The starting design is an antibody Fv set against the C-terminal helix of a Fido domain-containing protein from Fundidesulfovibrio magnetotacticus.

Target sequence: MQLAAHGEPDVFDLAAAYAFGIARDHPFMDGNKRTAYVACMLFLRLHGAWVRISAAARVVLFERLGKGELGQDALAARLRAGSEK

Starting Fv: VH: DVQLQESGPSLVKPSQTLSLTCSVTGDSITNQAWSWIRKFPGNRLEYMGYVNIGGTARYNPSLKSRISITRDTSKNQYYLDLNSVTTEDTATYYCANFELDYWGQGTLVTVSA VL: DIVLTQSPATLSVTPGNSVSLSCRASQSISTSLHWYQQKSHESPRLLIKAASTLVSGIPSRFSGSGSGTDFTLSINSVETEDFGMYFCQQGFTSLFTFGGGTKLEIK

Folding the sequences together gives this model.
């Protein structure tokens, strides 16, 4: 498989898109954002994927996602790098 | 405390396969993803690809089917193979972790007839 | 691909003076810009991550700033050990790319 969005989207691309959509939905949040991490991990688990990211790295990664400081395909790459498949 | 060291031939002939080893000490290679990067003459750096925690590799599209990154967990090593080399593949090759926090010392590979 | 343009290509400085190195991205990369030092015959060493976060163990005379497309690495009171190459690297996309480097040399 190749970097930089060559080929078909995989489960990590889809999980990142899902988490990115959750993190960026501002209009109907009642001051509480959903935890994009939990939703992302649940999505991956439901599609048979197992990802290992340290607790410290999770905090940094999803904090940056919430701030809009992380690109969607970079999130997918971090999930893919931590995959046991 | 984690250290990486590249090893392999310093001279490879055109059309051959360039093969390098990264030896990792201070942690198991199964605990994170590991990268290969090269620096050409003239100081241009190119990210080549990585192998993930599960042993699956991903590659820079510019290298397409010429590149292979594999690992041997029993030796705590991972490998770069670059097929069909030309003089344009002459570079210093580095192994590093996925986040590029720490790098090996680098090994110069010259491709020459 | 995201192109990172570093300037100047070479910067001559007397130890004790301060300098700034520029990195400009071809599109917005937010703060996903990292700075490395590479001395002669050594590997790159990460200095600054995410535009402005000083890596543990790096001297406080190094600092980074910027977001979007324009980024700066600053070295306050350059020391003789600081001479070498400096590279920026973007992590905003999955295909990491690097700038062409700035050589910091003694004046």
């Amino acid at each position: 498989m190749q970097l930089a969005a060559h080929g078909e989207p995989d489960v990590f691309d889809l999980a990142a898109a899902y988490a990115f959509g959750i993190a960026r939905d501002h209009p109907f949040m009642d001051g509480n954002k959903r935890t994009a991490y939990v939703a992302c991990m649940l999505f991956l688990r439901l599609h048979g994927a197992w990802v290992r990211i340290s607790a410290a790295a999770r905090v940094v990664l999803f904090e940056r996602l919430g701030k809009g400081e992380l690109g969607q395909d970079a999130l997918a790459a971090r999930l893919r790098a931590g995959s046991e498949k | 405390d984690v250290q990486l060291q590249e090893s392999g031939p310093s001279l490879v002939k055109p059309s051959q396969t360039l093969s390098l080893t990264c030896s990792v000490t201070g942690d198991s290679i199964t605990n994170q993803a590991w990268s290969w990067i090269r620096k050409f003459p003239g100081n241009r750096l190119e990210y080549m690809g990585y192998v993930n925690i599960g042993g699956t590799a991903r590659y820079n599209p510019s290298l397409k089917s010429r590149i292979s990154i594999t690992r041997d967990t029993s030796k705590n090593q991972y490998y770069l193979d670059l097929n069909s080399v030309t003089t344009e593949d002459t570079a210093t090759y580095y192994c590093a972790n996925f986040e590029l926090d720490y790098w090996g010392q680098g090994t110069l590979v010259t491709v020459s007839a | 691909d995201i192109v990172l343009t570093q300037s100047p290509a070479t910067l001559s400085v007397t130890p004790g003076n301060s300098v700034s190195l520029s990195c400009r991205a071809s599109q917005s990369i937010s703060t996903s810009l990292h700075w490395y030092q590479q001395k002669s015959h050594e590997s790159p060493r990460l200095l600054i991550k995410a535009a402005s976060t000083l890596v543990s163990g790096i001297p406080s005379r190094f600092s980074g700033s910027g977001s979007g497309t324009d980024f700066t690495l600053s070295i306050n009171s350059v020391e003789t050990e600081d001479f070498g190459m400096y590279f920026c690297q973007q992590g905003f996309t999955s295909l990491f790319t690097f700038g062409g480097g700035t050589k910091l040399e003694i004046k």

HC and LC denote the antibody's heavy and light chains, and numbering runs sequentially along each chain. All structures and binding effects described here are computed predictions, not experimental results.

The HC gathers around target A81, near the end of the helix. Its CDR-H2 also follows the target's tail, S83 to K85, and meets the N-terminus at M1 and L3, while HC E99 forms a salt bridge with target R78. The LC lies toward the other end of the helix, touching target D73 and the loop from E69 to G71. Each mutant is built on and compared with the baseline, the best design so far.

## Mutant 1: HC A33R

HC A33R is predicted to bind far worse. The original alanine, in CDR-H1, rests against target A81, and the mutant yields no reliable pose. Arginine is probably too long for such a close contact, and it brings positive charge toward a helix that already carries target R78 and R80.

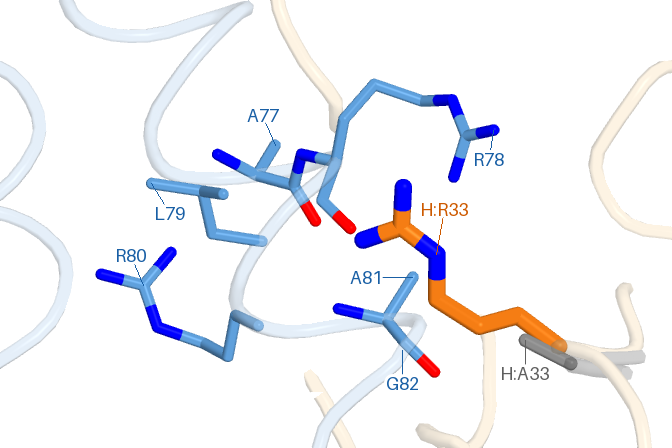
HC A33R overlaid on the baseline pose beside target A77 to G82, with the old side chain gray, the new one orange and target residues blue. Only one of the repeated predictions is pictured each time, with dashes for its possible hydrogen bonds; a bond that most other predictions lack is treated as absent in the text.

## Mutant 2: LC S94I

With LC S94I, predicted affinity falls sharply. This CDR-L3 serine hydrogen-bonds to target D73 and to the backbone of target A4. Isoleucine has no hydroxyl and adds branched, nonpolar bulk, which likely suits this polar spot poorly, although the mutant's placement is too uncertain to confirm that.

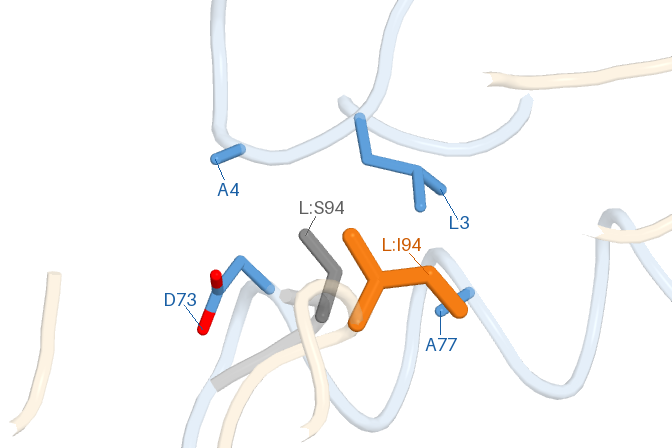
LC S94I overlaid on the baseline pose, with target L3, A4, D73 and A77.

## Mutant 3: HC N52E + LC F92K

HC N52E + LC F92K brings a large predicted loss. In the baseline, HC N52 hydrogen-bonds to the backbone of target R80, S83 and K85, and LC F92 lies against target L70 and G71. Both become charged, and glutamate cannot donate hydrogen bonds as asparagine does. With no dependable pose, the loss cannot be assigned to either mutation.

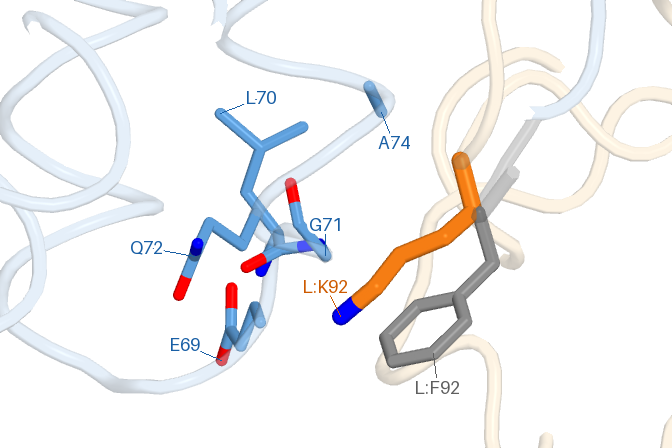
LC F92K overlaid on the baseline pose, with target E69 to Q72 and A74.

## Mutant 4: HC N52S + HC R58Q

Predicted affinity is about the same with HC N52S + HC R58Q. Serine keeps the contact with target A81 but gives up the asparagine's hydrogen bonds, and HC T56 loses its bond to the target K85 backbone. Glutamine still touches target M1, L3 and R80, while removing a positive charge close to R80. Lost bonds and relieved repulsion may cancel. The baseline stays unchanged.

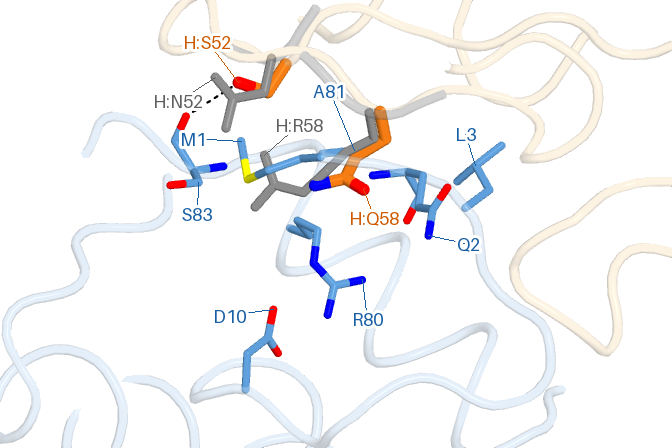
HC N52S and HC R58Q among target M1 to L3, D10, R80, A81 and S83.

## Mutant 5: HC F98W

HC F98W is predicted to be tolerated, with no clear gain. The larger CDR-H3 ring keeps phenylalanine's contacts with target R78 and A81 and extends to A77. LC F92 gains a backbone hydrogen bond with target A74, but LC S94 loses its bond to target A4 and LC L95 leaves target L3. This looks like an even trade, and phenylalanine is kept.

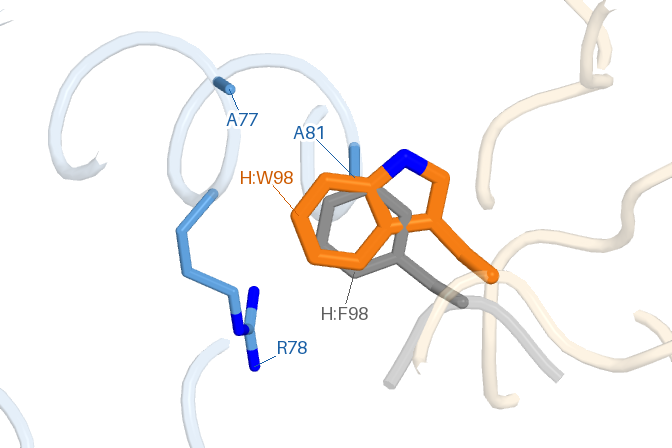
HC F98W against target A77, R78 and A81.

## Mutant 6: HC Y50K + HC N52H

The combination HC Y50K + HC N52H is predicted to be severely damaging. HC Y50 spans target L3 and A81, and lysine replaces its broad ring with a flexible, charged chain. Histidine puts a rigid ring where HC N52 bonded to the target backbone. Either could be responsible, and no trustworthy pose emerges to help decide.

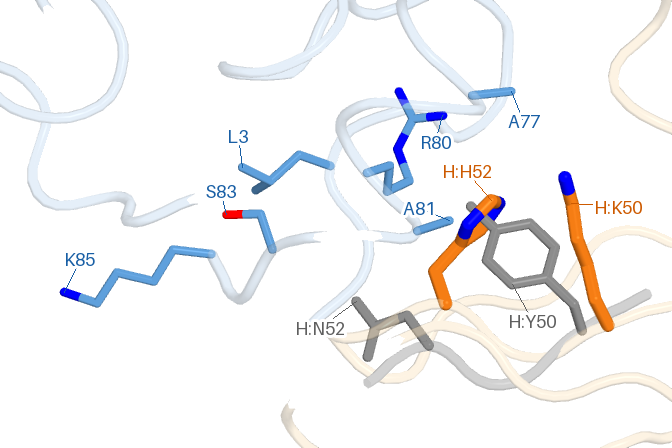
HC Y50K and HC N52H with target L3, A77, R80, A81, S83 and K85.

## Mutant 7: HC N31S + HC A33S

HC N31S + HC A33S is predicted to bind much worse. HC N31 only grazes target R52, whereas HC A33 sits directly on target A81. A hydroxyl may be unwelcome in that nonpolar contact, but the mutations are not tested separately and the mutant cannot be placed reliably. Even conservative substitutions can carry a large predicted cost.

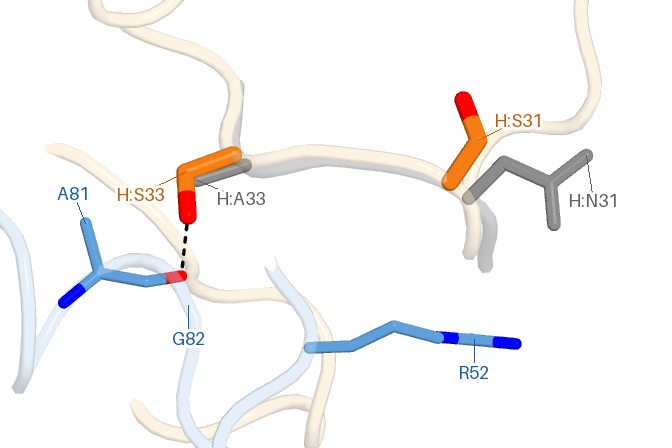
HC N31S and HC A33S near target R52, A81 and G82.

## Mutant 8: HC Y50L + HC I53Y

Predicted affinity is far lower for HC Y50L + HC I53Y. Leucine shortens the side chain covering target L3 and A81. Tyrosine enlarges HC I53, which fits against target R52 and G82 while its backbone bonds to A81. Both mutations could upset the fit of CDR-H2, but no credible pose is available to show how.

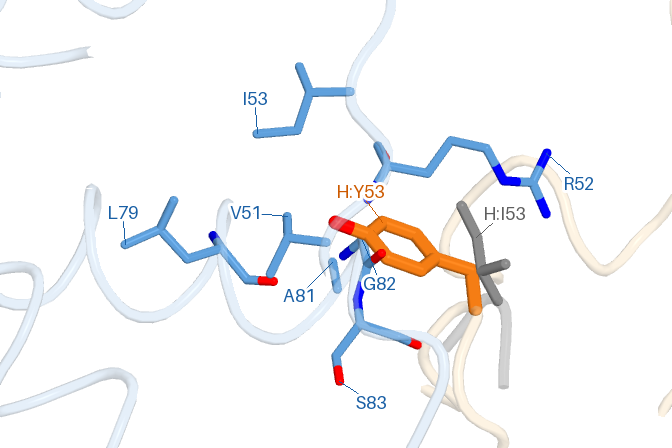
HC I53Y overlaid on the baseline pose, with target V51 to I53, L79 and A81 to S83.

## Mutant 9: HC N52K + LC F92N

HC N52K + LC F92N gives a large predicted gain and becomes the baseline. Lysine touches target A81 but lacks the asparagine's hydrogen bonds. LC N92 gives up the ring's contacts with target L70 and G71 and makes a backbone-to-backbone hydrogen bond with target A74.

The whole pose shifts. LC T31 now bonds to the target E69 backbone, the LC G91 backbone bonds to target R78, and HC I53 reaches target E84. Meanwhile, HC Y47 and Y50 leave target L3, and HC R58 leaves target M1. A better-seated LC may explain the gain, though neither mutation can be credited alone.

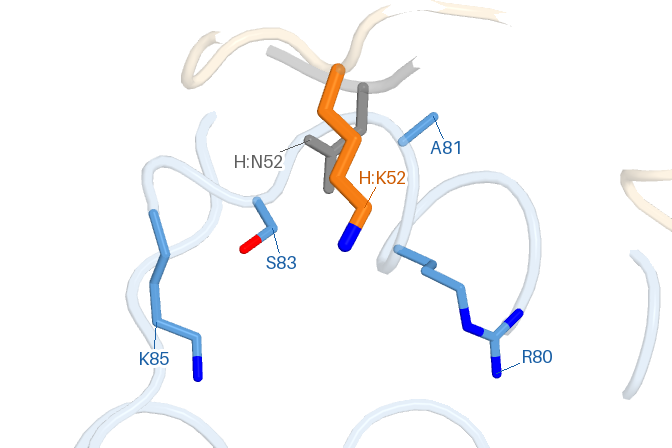
HC N52K with target R80, A81, S83 and K85.

## Mutant 10: HC Y50L

On the new baseline, HC Y50L alone makes predicted affinity fall steeply. The tyrosine here contacts target A81, and with leucine no convincing pose is found. Hydrophobic character by itself seems insufficient: the ring's reach or flat shape probably matters. That reading also fits mutants 6 and 8, which both removed it.

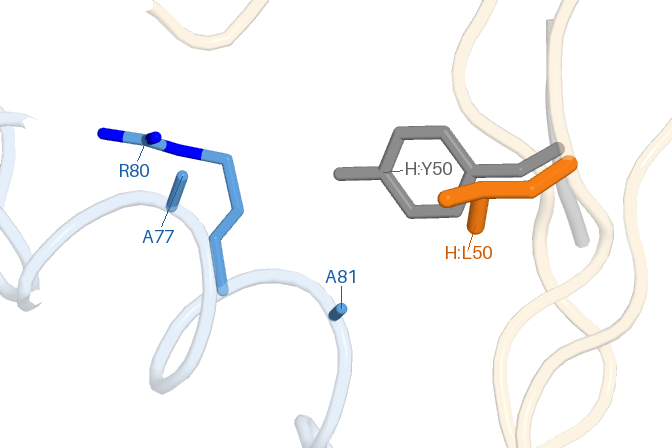
HC Y50L overlaid on the baseline pose, with target A77, R80 and A81.

## Mutant 11: HC K52S

HC K52S is predicted to be advantageous. Like lysine, serine touches target A81, but it adds hydrogen bonds to both the backbone and side chain of target S83, a likely source of the gain. The same serine lacked these bonds in mutant 4, where its companions differed, so its value appears to depend on context. HC S52 and LC N92 now define the baseline.

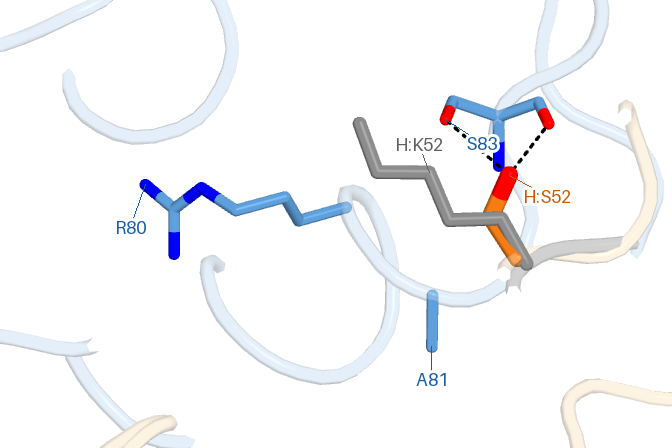
HC K52S beside target R80, A81 and S83.

## Mutant 12: HC G54L + HC F98V

A large predicted loss follows HC G54L + HC F98V. HC G54 makes a backbone hydrogen bond with target S83, and HC F98 covers target R78 and A81. Leucine may crowd the tail, while valine may be too short to reach the helix. The mutant's pose is unresolved, and the two effects cannot be separated.

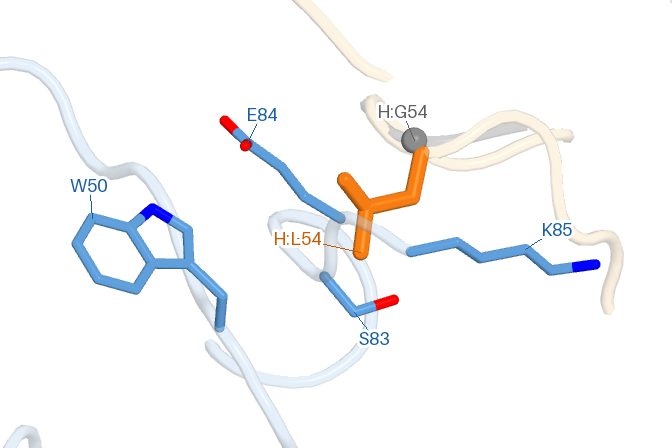
HC G54L overlaid on the baseline pose, with target W50 and S83 to K85.

## Mutant 13: HC G54R

HC G54R is predicted to bind far worse, and its placement is unreliable. This time the glycine is changed alone. Having no side chain, glycine permits unusual backbone angles and a close approach, either of which may be needed for its bond with target S83. The leucine in mutant 12 would face the same difficulty.

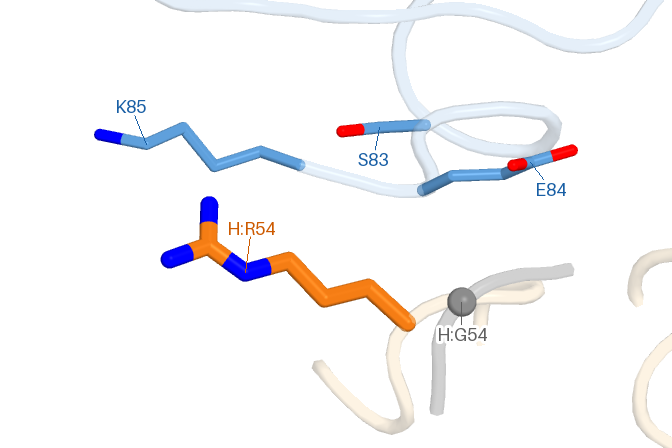
HC G54R with target S83, E84 and K85.

## Mutant 14: LC T93I

Predicted affinity is lower with LC T93I. The CDR-L3 threonine only brushes target D73 and A77, and isoleucine makes similarly faint contact with target A5 and D73. Elsewhere, HC E99 gains packing against target R78. These contacts do not explain the loss, and threonine stays.

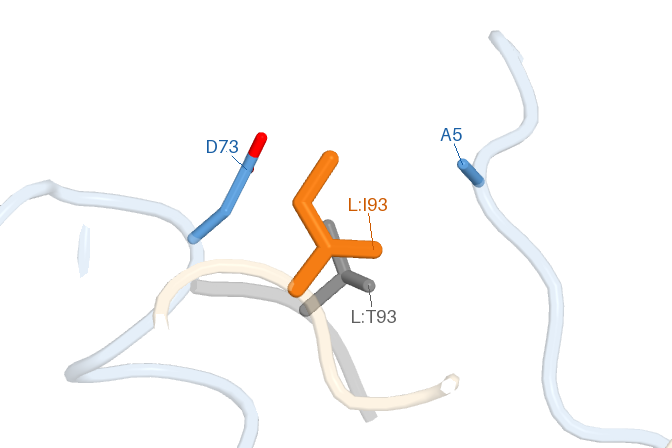
LC T93I near target A5 and D73.

## Mutant 15: LC S94R

LC S94R is predicted to bind worse. In this baseline, the serine hydrogen-bonds to target R80. Arginine lies against target A4 and R80 and forms salt bridges with target D10 and D13, but it loses that hydrogen bond and sets its own positive charge beside R80. Those costs apparently outweigh the salt bridges. Together with mutant 2, this suggests a preference for a small, polar residue.

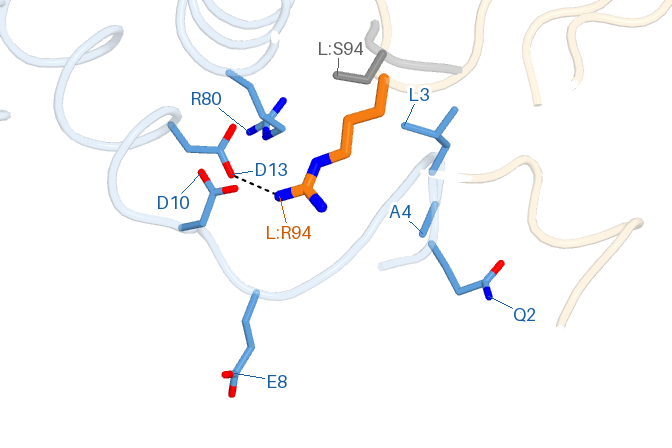
LC S94R with target Q2 to A4, E8, D10, D13 and R80.

## What the target favors

The best design is mutant 11, which differs from the start by HC N52S + LC F92N. It is predicted to bind far better than the starting Fv, with moderate confidence in the modelled interface.

Best design: VH: DVQLQESGPSLVKPSQTLSLTCSVTGDSITNQAWSWIRKFPGNRLEYMGYVSIGGTARYNPSLKSRISITRDTSKNQYYLDLNSVTTEDTATYYCANFELDYWGQGTLVTVSA VL: DIVLTQSPATLSVTPGNSVSLSCRASQSISTSLHWYQQKSHESPRLLIKAASTLVSGIPSRFSGSGSGTDFTLSINSVETEDFGMYFCQQGNTSLFTFGGGTKLEIK

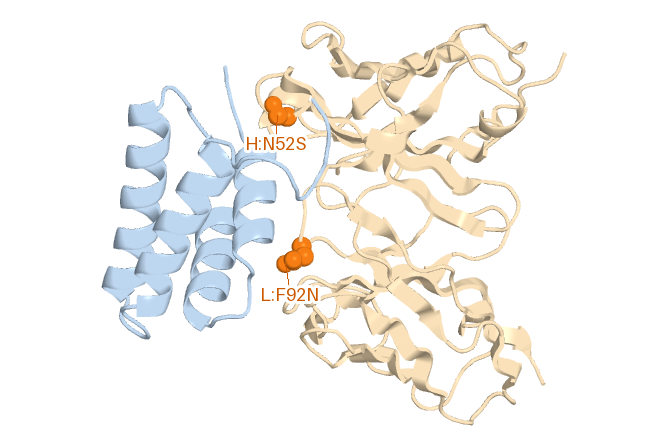
The whole final complex, with the target pale blue, the binder pale orange and the side chains that differ from the start as orange spheres.

The predictions favor a close fit around target A81, with alanine at HC 33, tyrosine at HC 50 and an aromatic ring at HC 98. Along the target's tail, they favor serine at HC 52 and glycine at HC 54, both bonding to S83. HC E99 pairs with target R78, and HC Y47, HC Y50 and LC L95 cover target L3, although only HC 50 among these is varied.

On the LC, the preferred arrangement is polar: asparagine at 92, whose backbone bonds to target A74 but whose contribution is never isolated, threonine at 93, and serine at 94 bonding to target R80. The predictions argue against bulk at HC 33 or HC 54, removing the ring at HC 50, isoleucine at LC 93 or LC 94, and arginine at LC 94, even where it finds salt-bridge partners.